The target is a long-chain-fatty-acid--CoA ligase from the Terrabacteria group.

Target sequence: MATVDEYGHIDIVDRKKDMIISEGENISSIEVEGALYEHPAVLEAAVIAVPHEKWGETPHAFVVVRPGHTVSEEELIAFSREKLAHFKAITGVTFVDELPKTASGKIQKVHLHRQYWDSIGKTGRYVN

Starting minibinder sequence: SDEEEAVEASIYKAILLNLVKNGKISPKQALKNAKKKEKKYKSERALRKFRELKRALRKIISQ

A model of the two together, with the target as the first chain:
């Protein structure tokens, strides 16, 4: 059992790494990613928990768009609402040129977590 | 590595601009955050991403 202080905010409770807790409800980031991969414009997607004023945490997607395709943040959010129970839907999308990966090609969500939390955590303004 | 730093900087830029676009952080605070974060990087490719980010934020501030 290991805590991930910077990424999970859970000391010693047995929280799965792919779990997002939104207003006490458990959301699988793997399930949310699976829904996003059904969209024809999505080349790659990674979903992490980010702070939300109403829900505590909420799913946020990092998306690489397939060459030759276009999609808006609003379209992907709406798409996720149609594919998932409403409380599981993503509430935001950051479009990136590439995702951080290991040498074997595995997406490193810890780096996405770090960059997002660094951008908001030290200001306090986002989570207030 | 230089390439890892460039990917990280690119992702940070995308996140911060998205937060500004959605009104989650002010452009002035975002600029402060970007200047502080930049100090953690040495790669020229990463530093170029921070210059692009700061230029974009300064443009937003001046409007």
């Amino acid at each position: 059992m290991a805590t991930v202080d910077e990424y999970g905010h859970i000391d010693i409770v047995d929280r799965k790494k792919d779990m997002i807790i939104s207003e006490g409800e458990n959301i699988s980031s793997i399930e949310v990613e699976g829904a996003l991969y059904e969209h024809p414009a999505v080349l790659e997607a990674a979903v992490i928990a980010v702070p939300h004023e109403k829900w505590g945490e909420t799913p946020h997607a990092f998306v690489v768009v397939r060459p030759g395709h276009t999609v808006s943040e609003e379209e992907l959010i709406a798409f996720s609402r149609e594919k998932l129970a409403h409380f599981k839907a993503i509430t935001g999308v950051t479009f990136v040129d590439e995702l951080p990966k290991t040498a074997s090609g595995k997406i490193q969500k810890v780096h996405l977590h770090r960059q997002y939390w660094d951008s908001i955590g030290k200001t306090g303004r986002y989570v207030n | 590595s230089d390439e890892e730093e460039a990917v990280e900087a690119s992702i940070y830029k995308a996140i911060l601009l998205n937060l500004v676009k959605n009104g989650k952080i002010s452009p002035k605070q975002a600029l402060k955050n970007a200047k502080k974060k930049e100090k953690k990087y040495k790669s020229e490719r990463a530093l170029r991403k921070f210059r692009e980010l700061k230029r974009a934020l300064r443009k937003i501030i001046s409007q």

All structures here are computed, so every effect on binding is a prediction rather than a measurement.

## Trial 1: Ile11Glu

Ile11, in the binder's first helix, rests against the target's Pro100, Leu112 and Gln115. What does Ile11Glu do?

Predicted binding is far weaker, and the starting design remains the running best. The variant cannot be placed reliably on the target, probably because a charged carboxylate is costly to bury against proline and leucine.

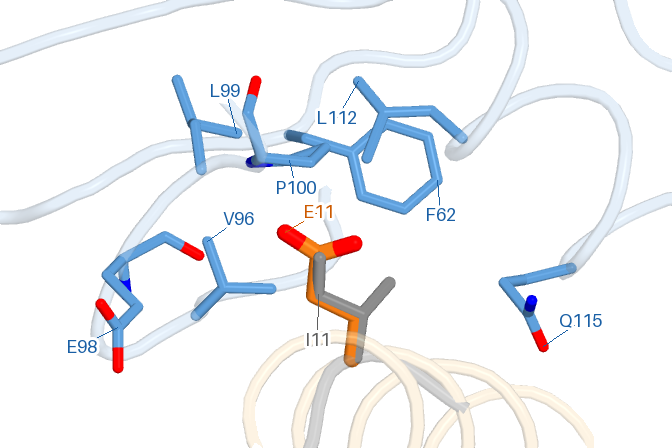
Ile11Glu laid onto the earlier pose, with the old side chain gray, the new one orange and target residues, including Pro100, Leu112 and Gln115, blue. In every panel, a dashed line is a polar contact in that particular model; the description keeps to bonds found in a majority of the models.

## Trial 2: Asn33Arg

From the binder's second helix, Asn33 hydrogen-bonds to the backbone of target Ser119. How does Asn33Arg fare?

Predicted affinity is higher, and this design becomes the running best. Arg33 bonds to the backbone of target Ser119 and Ile120 and lies against Ile120 and Gly121. Its longer reach may help in this design, though that need not mean the site requires a positive charge.

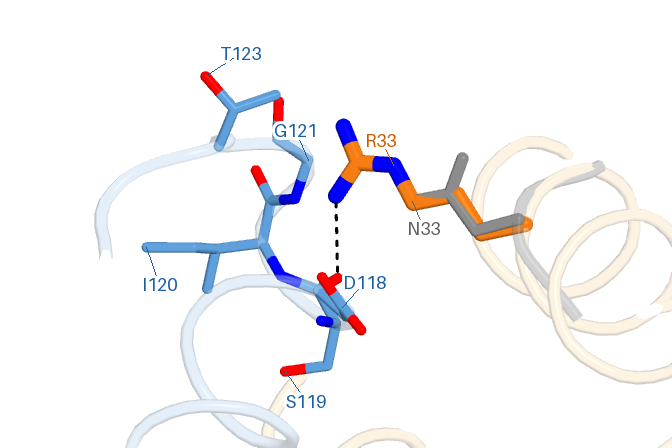
Asn33Arg beside target Ser119, Ile120 and Gly121.

## Trial 3: Ile11Phe/Ala14Leu

Binder Ile11 meets target Pro100, Leu112 and Gln115, while binder Ala14 just grazes target Thr94, Phe95 and Val96. What follows from Ile11Phe/Ala14Leu?

The modelled interaction gets much weaker, and the pair is dropped. No dependable bound arrangement emerges. Both edits add bulk, so crowding is a plausible cause, but neither can be blamed individually.

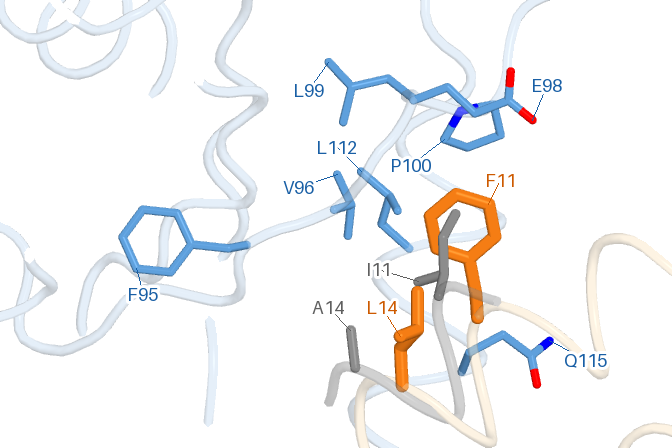
Ile11Phe/Ala14Leu with target Phe95, Val96, Pro100 and Leu112.

## Trial 4: Leu19Tyr

The binder's Leu19 sits against the target's Ser119 and Ile120. What is the effect of Leu19Tyr?

This edit is expected to reduce affinity greatly, so leucine stays. Tyr19 holds on to Ile120 but not Ser119, and binder Asn18 and Asn22 lose their hydrogen bonds to target Glu73. The larger ring may shift the helix enough to disturb its neighbours.

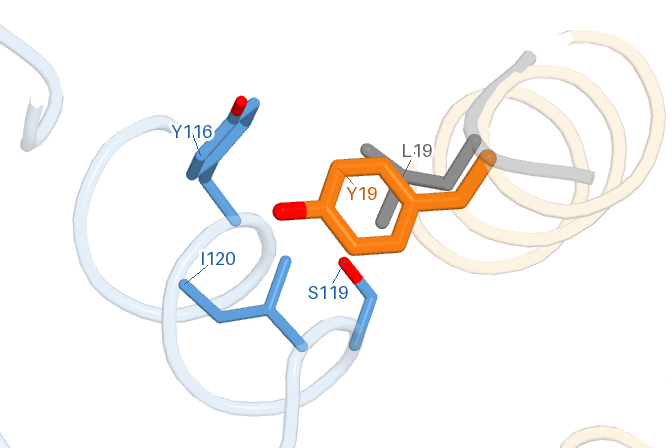
Leu19Tyr near target Tyr116, Ser119 and Ile120.

## Trial 5: Ile15Leu/Lys21Phe

Binder Ile15 nestles among target Phe62, Gln115, Tyr116 and Ser119, and binder Lys21 forms a salt bridge with target Glu73. How does Ile15Leu/Lys21Phe compare?

Predicted affinity is much lower, and neither edit is kept. Leu15 trades Ser119 for target Thr94, while Phe21 finds no lasting partner. Binder Asn18 and Asn22 let go of Glu73, and Asn18 also loses the backbone of target Val93. The loss of this polar network is a likely cause, although either edit could contribute.

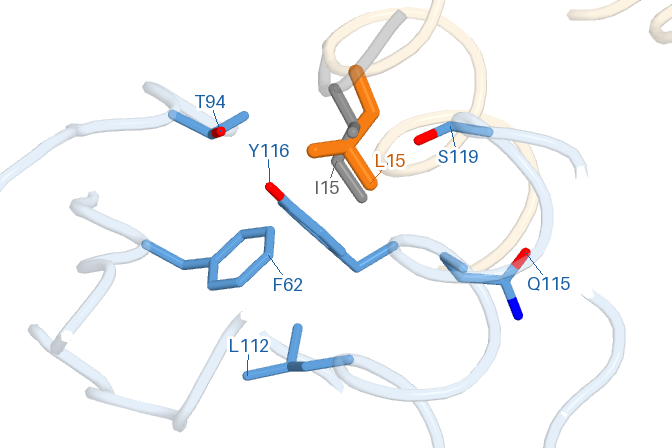
Ile15Leu among target Phe62, Thr94, Gln115 and Tyr116.

## Trial 6: Leu19Glu

Leu19Glu puts an acid where the binder's leucine touches target Ser119 and Ile120. What happens?

Predicted binding is sharply reduced, and the running best stands. Like tyrosine, Glu19 retains only Ile120, and the bonds from binder Asn18 and Asn22 to target Glu73 disappear. That such different replacements act alike suggests the site suits leucine's combination of moderate size and nonpolar surface.

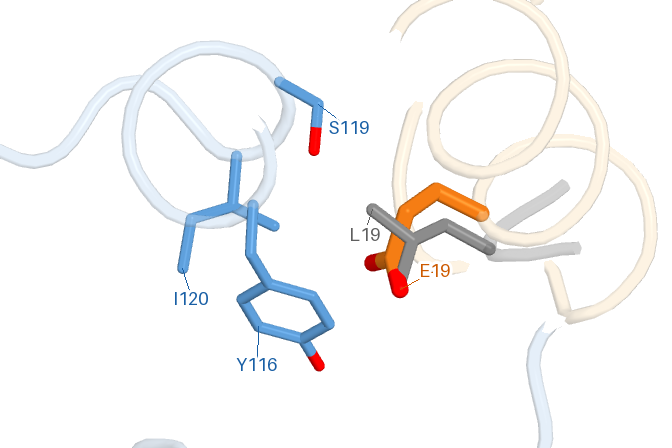
Leu19Glu near target Tyr116, Ser119 and Ile120.

## Trial 7: Ser10Ala/Leu16Phe

Binder Ser10 only brushes target Asp97, and binder Leu16 leans on target Ser119. What comes of Ser10Ala/Leu16Phe?

The modelled interaction gets much stronger, and both edits join the running best. Ala10 has no persistent target contact, and Phe16 still meets Ser119. Elsewhere, binder Glu8 gains a backbone hydrogen bond to target Gln115. Binder Tyr12 exchanges its packing against target Asp118 and Ser119 for contact with Gln115 and a hydrogen bond to Asp118, while binder Val7 leaves target Pro100.

Alanine may stabilize the helix, and phenylalanine may adjust how it sits, but this trial cannot divide the credit.

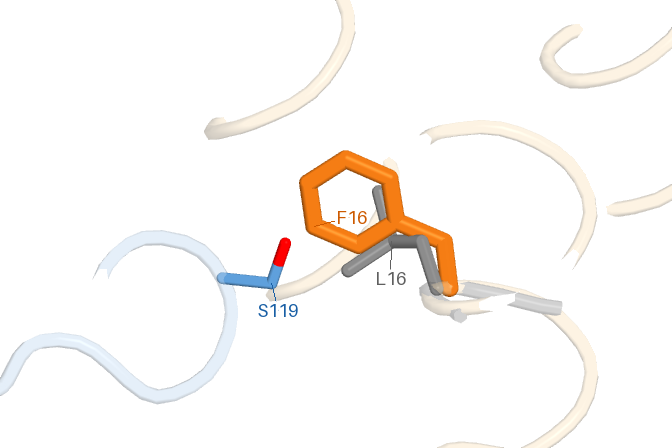
Leu16Phe beside target Ser119.

## Trial 8: Glu3Arg/Phe16Tyr

Binder Glu3 lies near the similarly charged target Glu98, and binder Phe16 contacts target Ser119. What does Glu3Arg/Phe16Tyr do?

Predicted binding is essentially unchanged, so the edits are not adopted. Arg3 makes a salt bridge with Glu98, and Tyr16 preserves the Ser119 contact. A bridge near the end of the helix may be worth little in water, or the edits may offset each other.

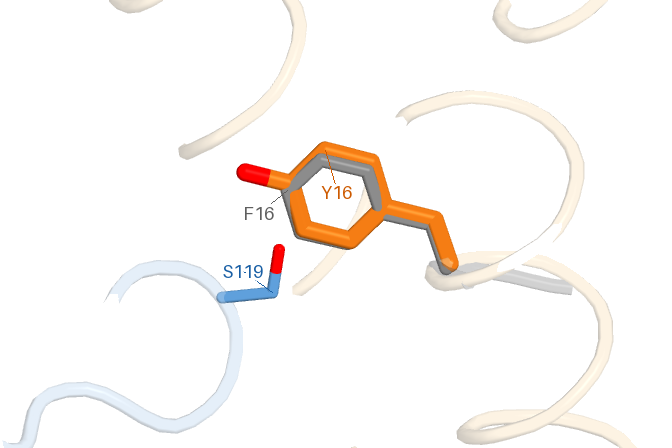
Phe16Tyr beside target Ser119.

## Trial 9: Phe16Ile

Phe16Ile replaces the binder ring lying against target Ser119 with a branched side chain. How does the design respond?

Predicted binding is weaker, and Phe16 is retained. Ile16 scarcely reaches Ser119. Binder Tyr12 loses its contacts with target Gln115 and Asp118, and binder Lys37 loses its salt bridge to Asp118. The ring therefore seems to support the surrounding interface.

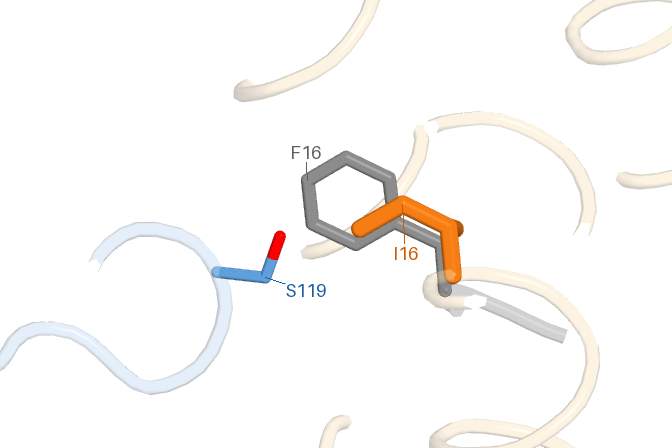
Phe16Ile beside target Ser119.

## Trial 10: Glu8Asp/Leu19Trp

Binder Glu8 bonds through its backbone to target Gln115, and binder Leu19 now touches target Tyr116, Ser119 and Ile120. What is the result of Glu8Asp/Leu19Trp?

The pair is expected to reduce affinity substantially and is set aside. Asp8 hydrogen-bonds to target His111 instead, while Trp19 keeps leucine's partners. Binder Val7 moves from target Glu98 to Pro100, and binder Ala14 and Asn18 settle against target Val96 and Thr94, respectively. Hydrogen bonds vanish between binder Tyr12 and target Asp118, and between binder Asn18 and target Glu73.

Displacement by the bulky tryptophan would fit the earlier edits at position 19, but Asp8 may share responsibility.

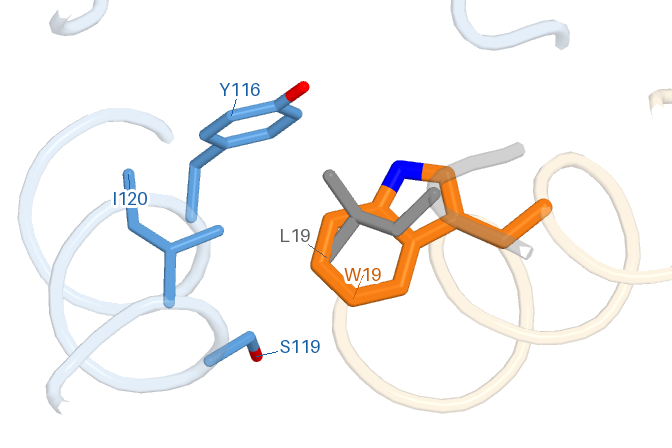
Leu19Trp near target Tyr116, Ser119 and Ile120.

## Trial 11: Glu8Leu

The binder's Glu8 uses its backbone to bond with target Gln115. Does Glu8Leu alter the prediction?

Predicted affinity is about the same, and Glu8 stays. Leu8 keeps the bond and adds contact with target His111, while binder Val7 regains target Pro100. A bond made by the backbone can survive a change of side chain, which may explain the tolerance.

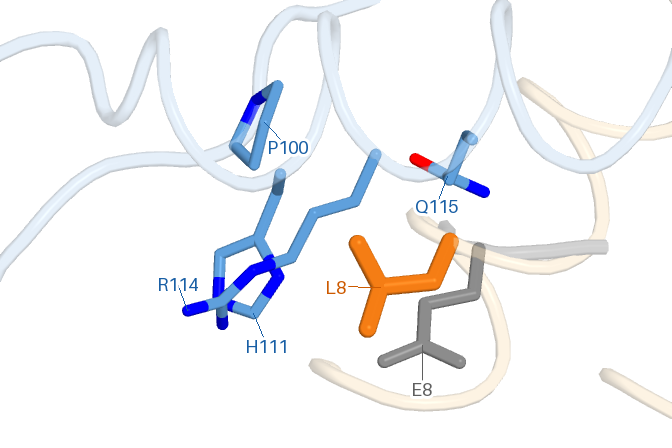
Glu8Leu with target Pro100, His111, Arg114 and Gln115.

## Trial 12: Tyr12Phe

Binder Tyr12 rests on target Gln115 and hydrogen-bonds to target Asp118. What happens when Tyr12Phe removes its hydroxyl?

The modelled interaction holds roughly steady, and the running best keeps tyrosine. Phe12 maintains the Gln115 contact without bonding to Asp118. That bond probably offers little over the bonds both groups could make with water.

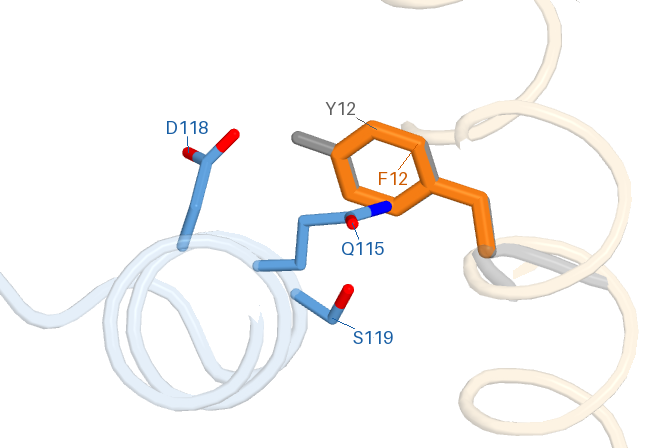
Tyr12Phe with target Gln115, Asp118 and Ser119.

## Trial 13: Ala14Lys

The binder's Ala14 makes only glancing contact with target Thr94, Phe95 and Val96. How does Ala14Lys fare?

Predicted binding is far weaker, so alanine remains. The variant has no convincing placement on the target. Alanine's light contact may reflect a tight space with no room for a long, charged side chain. This would also fit Ile11Phe/Ala14Leu.

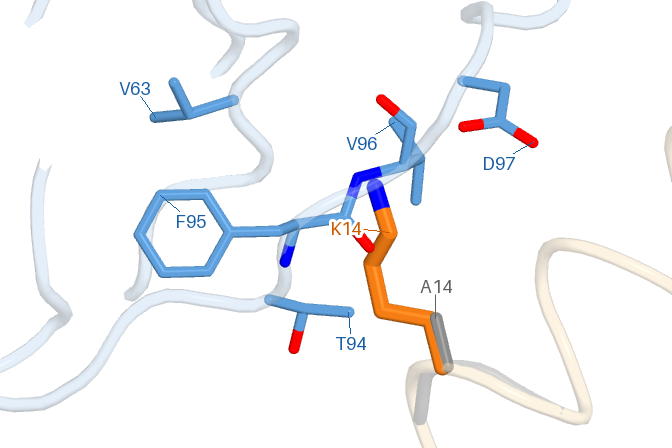
Ala14Lys laid onto the earlier pose, near target Thr94, Phe95 and Val96.

## Trial 14: Lys21Tyr/Lys49Glu

Binder Lys21 now forms salt bridges with target Glu73 and Glu74, whereas Lys49, in the binder's third helix, has no regular target partner. What does Lys21Tyr/Lys49Glu bring?

Much lower predicted affinity leaves the running best as it was. The binder's position becomes uncertain, so new contacts cannot be assigned. As with Lys21Phe, removing the charge facing the acidic patch is a reasonable suspect, but neither trial isolates it.

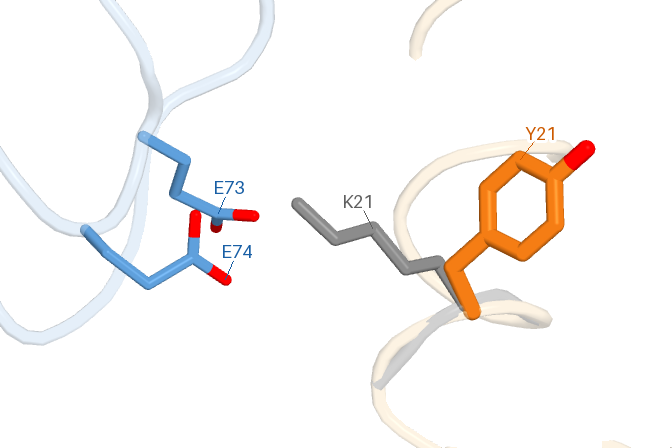
Lys21Tyr laid onto the earlier pose, near target Glu73 and Glu74.

## Trial 15: Asn18His

Binder Asn18 hydrogen-bonds to target Glu73 and to the backbone of target Val93. What is the effect of Asn18His?

There is little change in predicted binding, and the edit is not carried forward. His18 preserves those bonds and touches target His60. Binder Val7 gains target Pro100, and binder Glu8 pairs with target Arg114. Meanwhile, binder Lys21 loses target Glu74, and binder Asn22 loses Glu73. Histidine appears to fill asparagine's role, with the other changes perhaps balancing out.

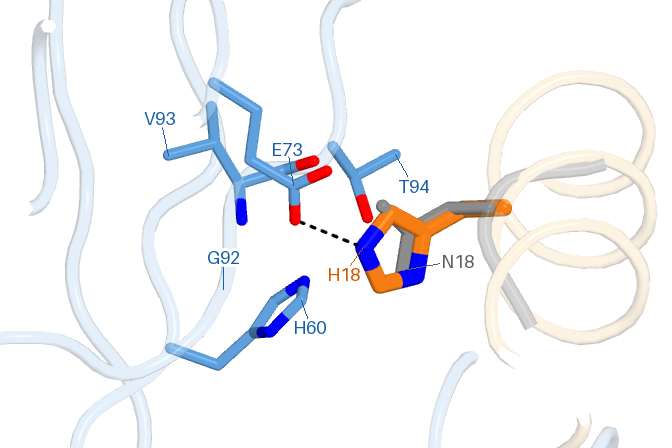
Asn18His with target His60, Glu73 and Val93.

## Trial 16: Arg33Glu

The binder's Arg33 bonds to the backbone of target Ser119 and Ile120. What follows when Arg33Glu reverses its charge?

Predicted affinity stays about level, and Arg33 is kept. Glu33 makes no sustained target contact, while binder Val7 picks up target Pro100. Given the earlier gain from arginine, the contacts do not readily explain this. Position 33 may matter less once Ala10 and Phe16 are present.

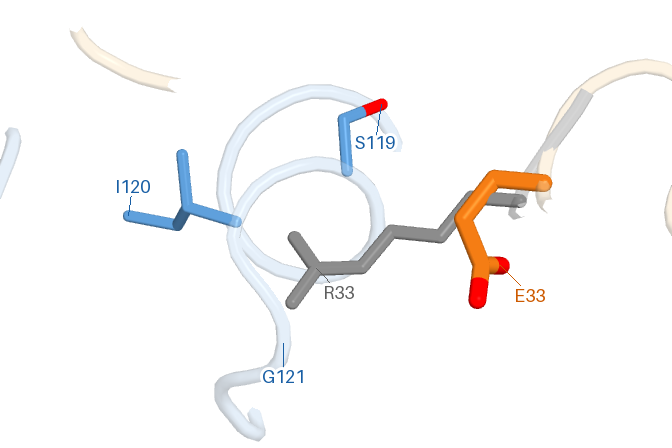
Arg33Glu beside target Ser119, Ile120 and Gly121.

## Trial 17: Ile11Gln

Ile11Gln places a neutral amide where the binder's isoleucine meets target Pro100, Leu112 and Gln115. How does it compare?

Predicted binding is reduced, and isoleucine stays. Gln11 keeps Pro100 and hydrogen-bonds to the backbone of target Glu98, but gives up Leu112 and Gln115. The new bond apparently cannot repay the lost nonpolar contact. The penalty is milder than glutamate's was in the starting design, consistent with an amide being easier to bury than a charge.

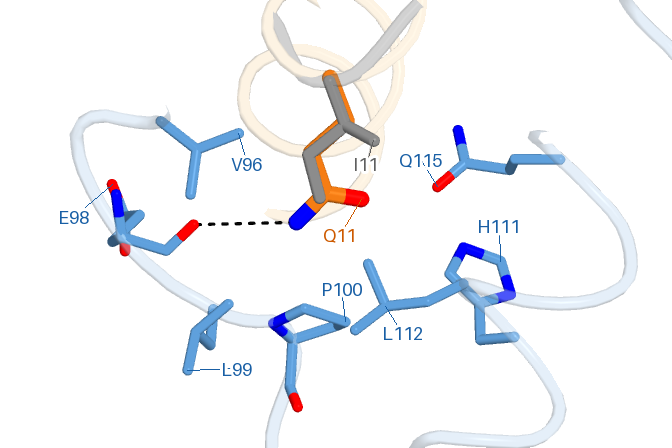
Ile11Gln with target Glu98, Pro100, Leu112 and Gln115.

## What the predictions favor

The best design overall carries Ser10Ala/Leu16Phe/Asn33Arg, and its predicted binding is far stronger than that of the starting design.

Final sequence: SDEEEAVEAAIYKAIFLNLVKNGKISPKQALKRAKKKEKKYKSERALRKFRELKRALRKIISQ

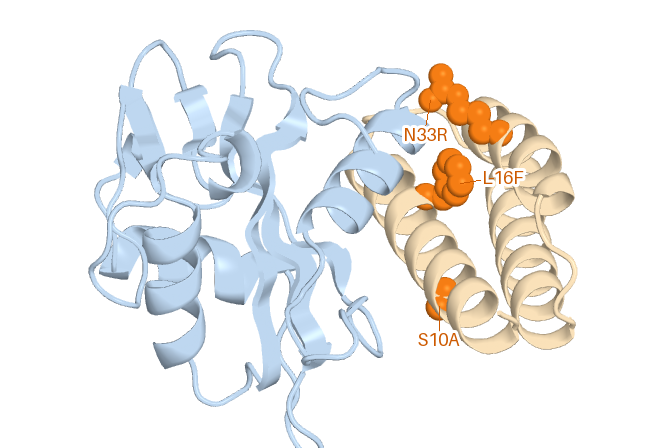
The final complex, with the target pale blue, the binder pale orange and the side chains that differ from the start as orange spheres.

The predictions favor a binder whose first helix presents medium-sized nonpolar side chains: Ile11 against target Pro100 and Leu112, Ile15 against target Phe62 and Tyr116, and Leu19 against target Tyr116, Ser119 and Ile120. Single edits support this at positions 11 and 19, while the case for Ile15 rests mainly on its contacts. Beside these, the binder does best with a small residue at 14 and an aromatic ring at 16, the latter introduced together with Ala10.

Toward the target's Glu73 and Glu74, the models favor a hydrogen-bonding asparagine or histidine at binder position 18 and, less certainly, a positive charge at 21. Binder positions 8, 12 and 33 look more forgiving in the final design, and an extra contact does not by itself raise predicted affinity.

The predictions argue against polar or charged residues at binder position 11, a long side chain at 14, isoleucine at 16, an acid or a large ring at 19, and probably an aromatic replacement for Lys21.